User: What surface does this nanobody cover on its target, a plastocyanin-like domain-containing protein?

Target: MYKGLLGAMIITAADRANPDDTPNDIDREFINLFMVFNENGEDEDEEGHLMHAINGTVFGNLPGLNMKKGDRVRWHFIGMGTEVDLHTPHWHGETVLHQGHRKDVVDLLPGTMTSADMTITNPGIWLYHCHVTDHITAGMIATYQVDE

Starting nanobody: DVQLVESGGGLVQPGGSLRLSCAASGRSLSNFLNGWFRQAPGKAREFVVAIVYDRTIPDAVSLEGRFTISRDNAKNTVYLQINSLRPEDTAVYYCASVDLDHAQNVTSTEDYDYWGQGTLVTVSS

Reply: It covers a largely hydrophobic patch of strands and neighbouring loops. Numbering each chain sequentially, without an antibody scheme, CDR2 lies against target Phe59 and Ile141, while CDR3 runs along the target strand from Ile125 to Leu127. All structures and binding effects here are computed, not measured.

User: With that as the baseline, is Phe32Leu likely to make the binder stickier?

Reply: No, binding is predicted to be unchanged. Neither side chain at this CDR1 position keeps in contact with the target.

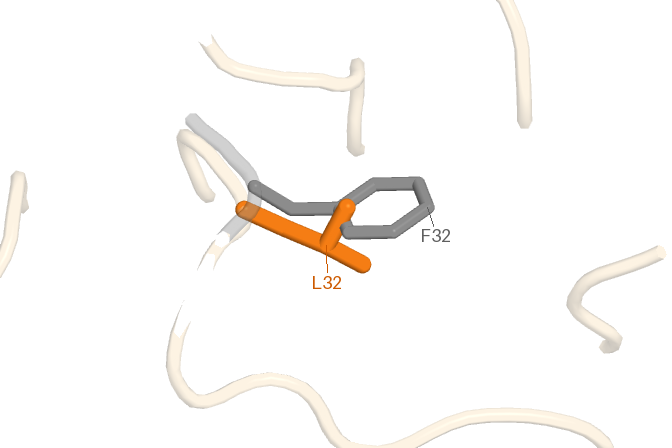
Phe32Leu, with the old side chain gray and the new one orange; target residues, blue in other close-ups, are too distant to appear. Dashes in these pictures mark polar contacts in a single prediction; the description keeps to bonds found in a majority of the models.

User: Does Tyr53Arg enhance binding?

Reply: No, predicted binding is about the same. This CDR2 tyrosine rests on target Phe59 and Ile141, whereas arginine only grazes Thr137. Binder Ala103 also loses its backbone hydrogen bond to target His92. The contacts don't explain why these losses are tolerated.

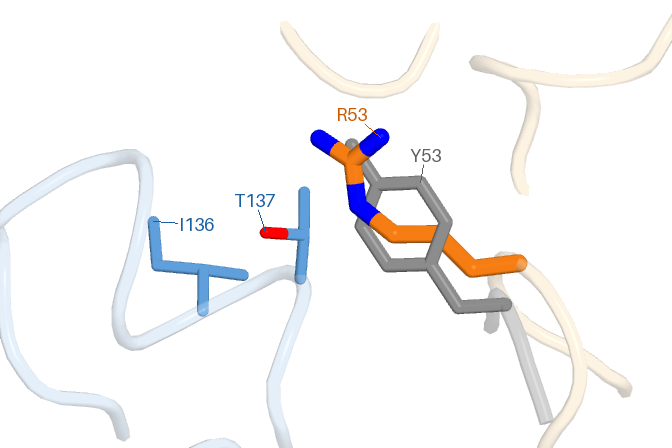
Tyr53Arg near target Ile136 and Thr137, with the old binder overlaid on the new pose.

User: What is your verdict on Val106Ile: help, hindrance or neither?

Reply: Neither, by prediction. This CDR3 residue keeps its backbone hydrogen bond and packing with target Ile125, and isoleucine also reaches Leu127. Binder Gln104 loses its backbone bond to that leucine, perhaps offsetting the gain.

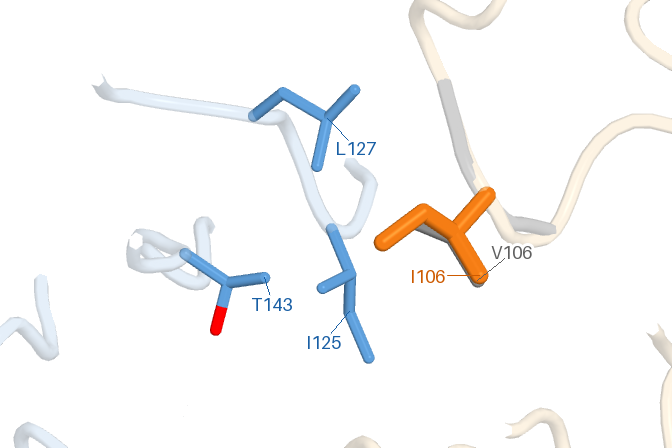
Val106Ile beside target Ile125, Leu127 and Thr143.

User: I'm thinking about Asp54Glu. Worth it?

Reply: Not for binding; no change is expected. The longer CDR2 side chain keeps both the negative charge and the hydrogen bond to target Asn61.

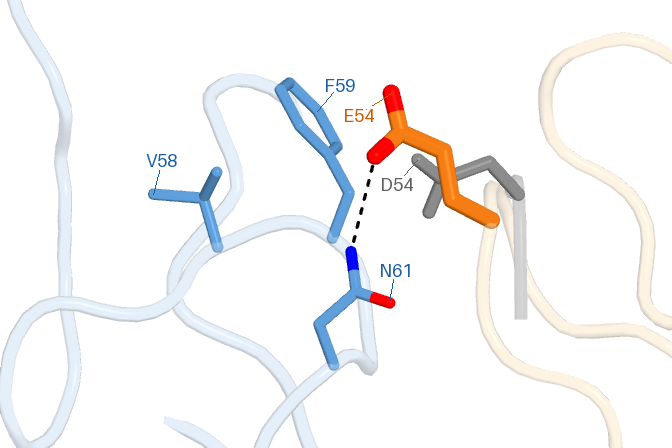
Asp54Glu with target Val58, Phe59 and Asn61.

User: Does Tyr53Phe retain, exceed or fall short of the baseline's binding?

Reply: It retains it, as modelled. The ring still sits against target Phe59 and Ile141, so the hydroxyl seems dispensable.

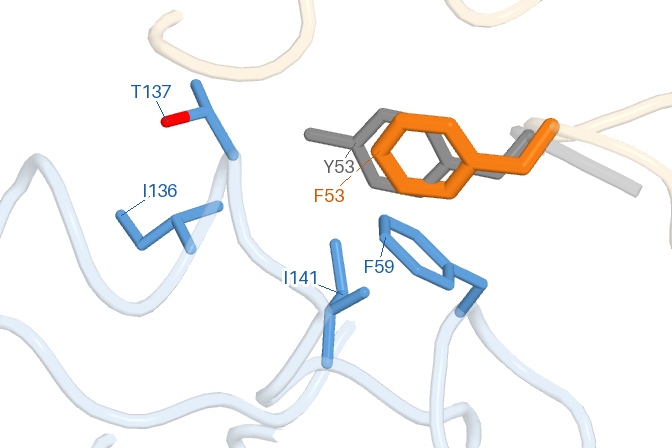
Tyr53Phe among target Phe59, Ile136, Thr137 and Ile141.

User: Is Tyr53Asn likely to make the binder stickier?

Reply: No, the predicted grip is similar. Asparagine keeps target Phe59 but gives up Ile141. Binder Val52 now meets that isoleucine and binder Val106 reaches target Leu127, which may compensate.

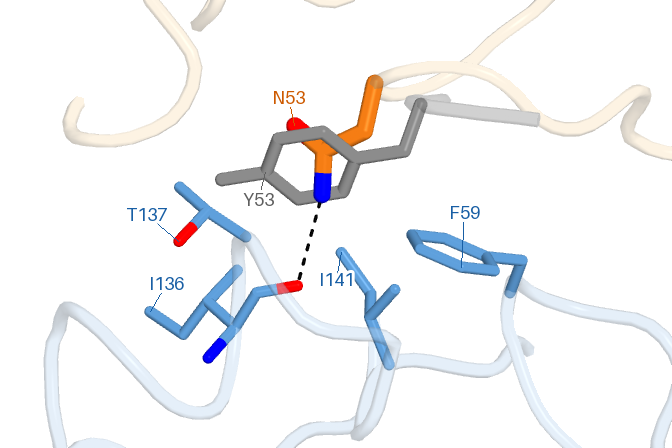
Tyr53Asn near target Phe59 and Ile141, with the old binder overlaid on the new pose.

User: Does Arg55Asn enhance binding?

Reply: No, computed binding holds level. In CDR2, arginine lies against target Gly60 and Asn61 and hydrogen-bonds to Thr143 and the backbones of Gly60 and Leu62. Asparagine keeps the packing and only the Gly60 bond, suggesting the other bonds add little.

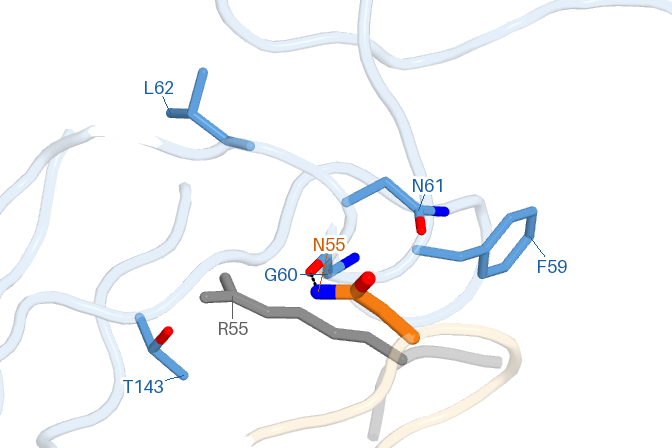
Arg55Asn with target Gly60, Asn61, Leu62 and Thr143.

User: Is Asn105Trp a help, a hindrance or neither?

Reply: A large hindrance to predicted binding. This CDR3 asparagine hydrogen-bonds to the backbone of target Ile125 and nestles against Trp126. The variant cannot be placed reliably, so its contacts are unknown, but tryptophan is plausibly too bulky this close to the strand.

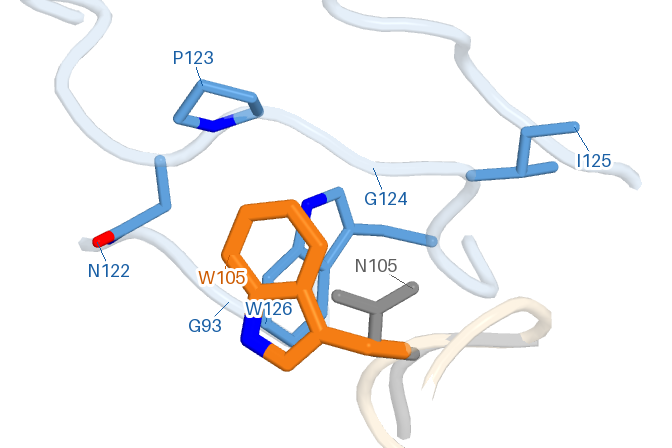
Asn105Trp overlaid on the baseline pose, near target Pro123, Gly124, Ile125 and Trp126.

User: Is Tyr53Gly worth making?

Reply: Not for binding, which is expected to stay put. Removing the ring gives up the packing on target Phe59 and Ile141, leaving a faint brush with Phe59. Despite its contacts, this side chain appears inessential.

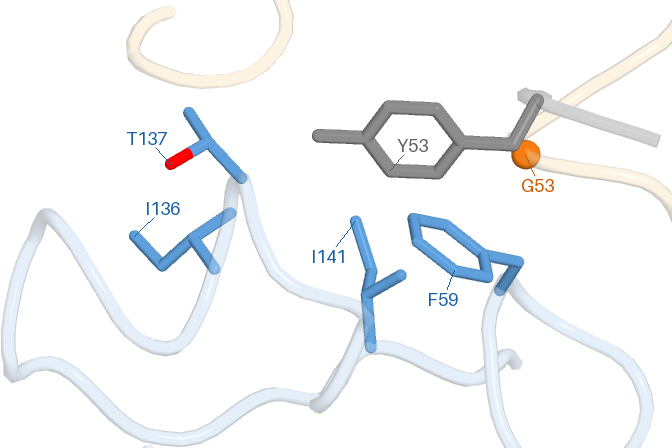
Tyr53Gly with target Phe59, Ile136, Thr137 and Ile141.

User: Determine how Asp54Asn compares with the baseline.

Reply: It retains the predicted binding. The neutral amide loses the hydrogen bond to target Asn61 and only skims that residue and Phe59, so neither bond nor charge seems necessary.

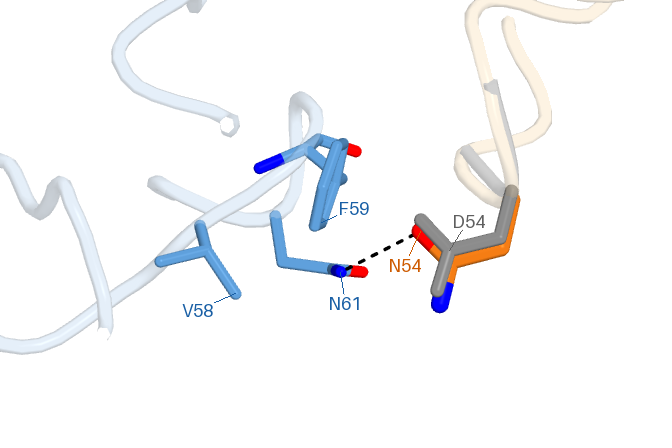
Asp54Asn beside target Val58, Phe59 and Asn61.

User: Would Ala103Pro make the binder stickier?

Reply: No, it is predicted to bind much as before. In CDR3, alanine's backbone bonds to target His92, and the residue touches Leu127; proline simply leans on His92. Binder Gln104 loses its packing on target Trp126 and its backbone bond to Leu127. Gains in CDR2 may balance this: Val52 meets target Ile141, and Tyr53 meets target Ile136 and Thr137.

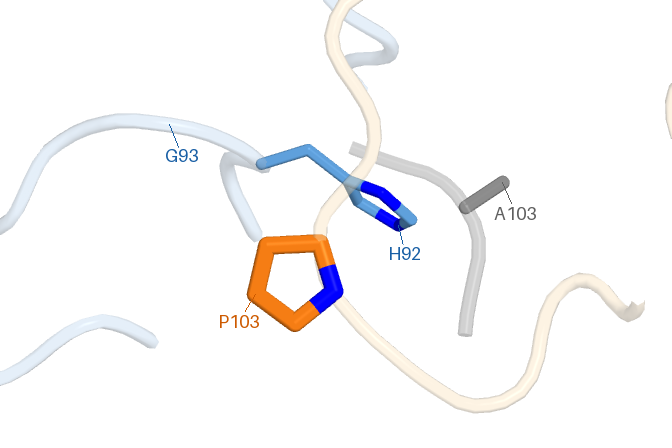
Ala103Pro near target His92 and Gly93, with the old binder overlaid on the new pose.

User: Does Asp54Thr enhance binding?

Reply: No, modelled binding is essentially unaltered. Threonine, though uncharged, hydrogen-bonds to target Asn61 as aspartate does.

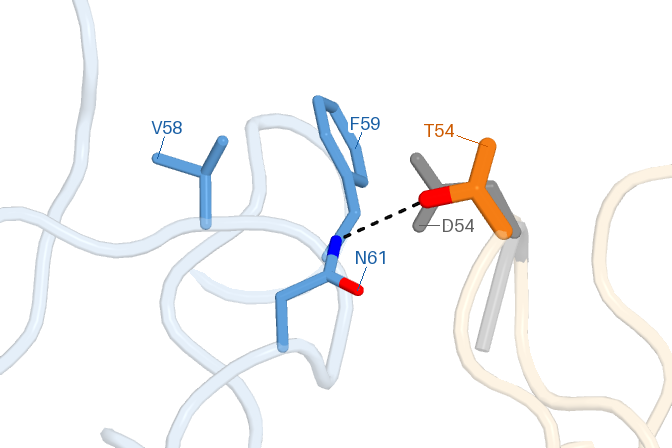
Asp54Thr alongside target Val58, Phe59 and Asn61.

User: Your verdict on Val106Tyr?

Reply: A hindrance: predicted binding falls. Valine pairs with the backbone of target Ile125 and packs against that residue, while the tyrosine variant has no dependable bound arrangement. Since isoleucine is tolerated, the site may suit a branched aliphatic side chain but lack room for a ring. The starting nanobody remains the baseline.

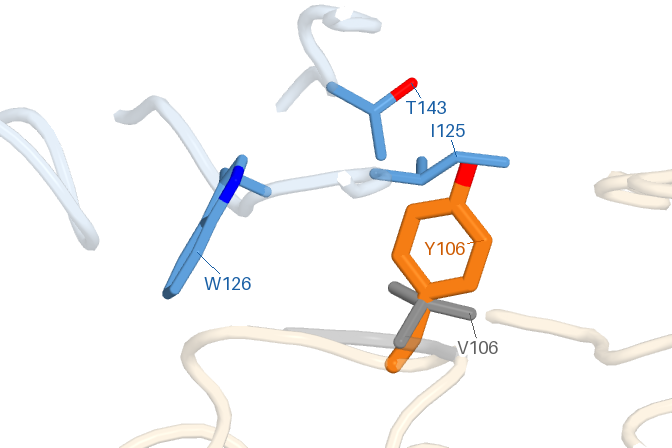
Val106Tyr overlaid on the baseline pose, near target Ile125, Trp126 and Thr143.

User: What about Asn105Asp? Worth it?

Reply: Probably, yes. A gain in binding is predicted, and this becomes the baseline. Aspartate keeps the hydrogen bond to the target's Ile125 backbone and the contact with Trp126, and adds packing on Gly124. Elsewhere, binder Tyr53 gains target Ile136 and Thr137, and binder Asp54 gains target Phe59, although binder Gln104 loses its backbone bond to target Leu127. Unlike tryptophan, aspartate preserves asparagine's size, which may allow a snug fit; the contacts don't show what its charge contributes.

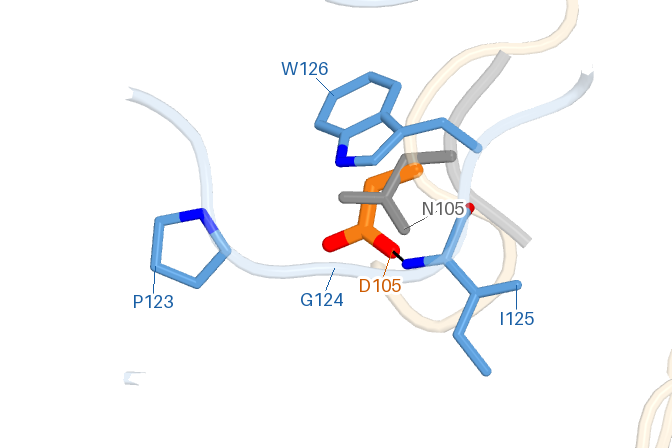
Asn105Asp with target Pro123, Gly124, Ile125 and Trp126.

User: Does adding Arg55Leu retain, exceed or fall short of that baseline's binding?

Reply: It exceeds it in the prediction, so this mutation is kept too. In the baseline, arginine lies against target Phe59 and Gly60, bonding to the Gly60 backbone and Thr143. Leucine sheds those hydrogen bonds, keeps the packing and extends it to target Ile141 and Ala142. A nonpolar side chain probably suits this greasy patch better, consistent with polar asparagine bringing no gain in its earlier trial.

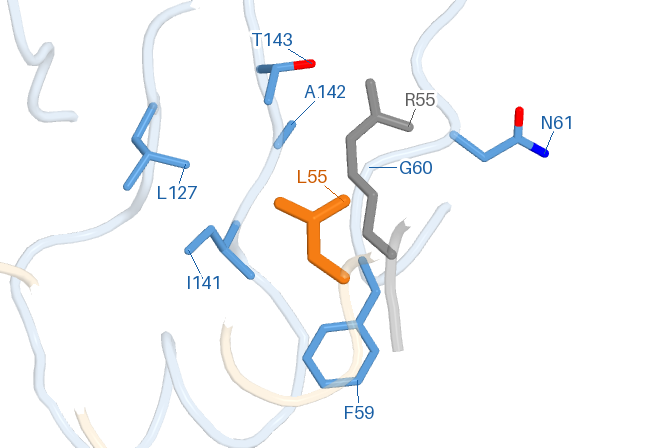
Arg55Leu among target Phe59, Gly60, Ile141, Ala142 and Thr143.

User: Which design comes out best overall?

Reply: Asn105Asp+Arg55Leu, which is predicted to bind far better than the start, with moderate confidence in the modelled interface.

Its sequence: DVQLVESGGGLVQPGGSLRLSCAASGRSLSNFLNGWFRQAPGKAREFVVAIVYDLTIPDAVSLEGRFTISRDNAKNTVYLQINSLRPEDTAVYYCASVDLDHAQDVTSTEDYDYWGQGTLVTVSS

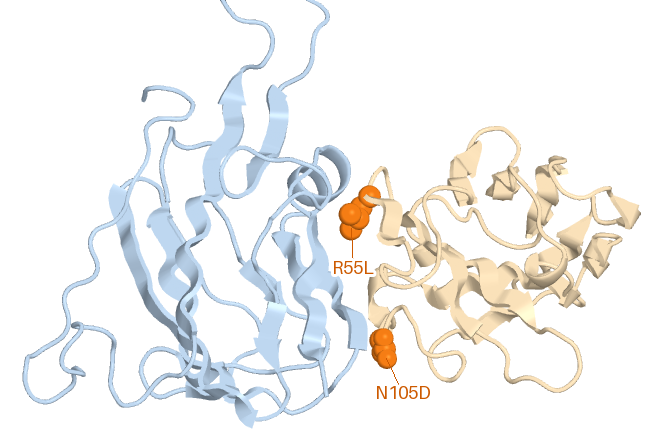
The whole final complex, with the target pale blue, the binder pale orange and the Asn105Asp+Arg55Leu side chains as orange spheres.

User: What does this target want from a binder?

Reply: The predictions favor a close fit along the target's Gly124 to Leu127 strand, plus hydrophobic cover over its Phe59, Ile141 and Ala142. Binder positions 105 and 106 appear to anchor the strand through hydrogen bonds to the target's Ile125 backbone. Position 105 prefers a compact polar residue, aspartate being the best tried, and 106 takes valine or isoleucine. At binder position 55, leucine's packing is favored over the hydrogen bonds of arginine or asparagine.

Binder positions 32, 53, 54 and 103 tolerate the mutations tried without predicted gain, while binder Val52, Ile57, Gln104 and Thr107 touch the target but are untested. The predictions argue against bulky aromatics beside the strand: tyrosine at binder position 106 and, above all, tryptophan at 105.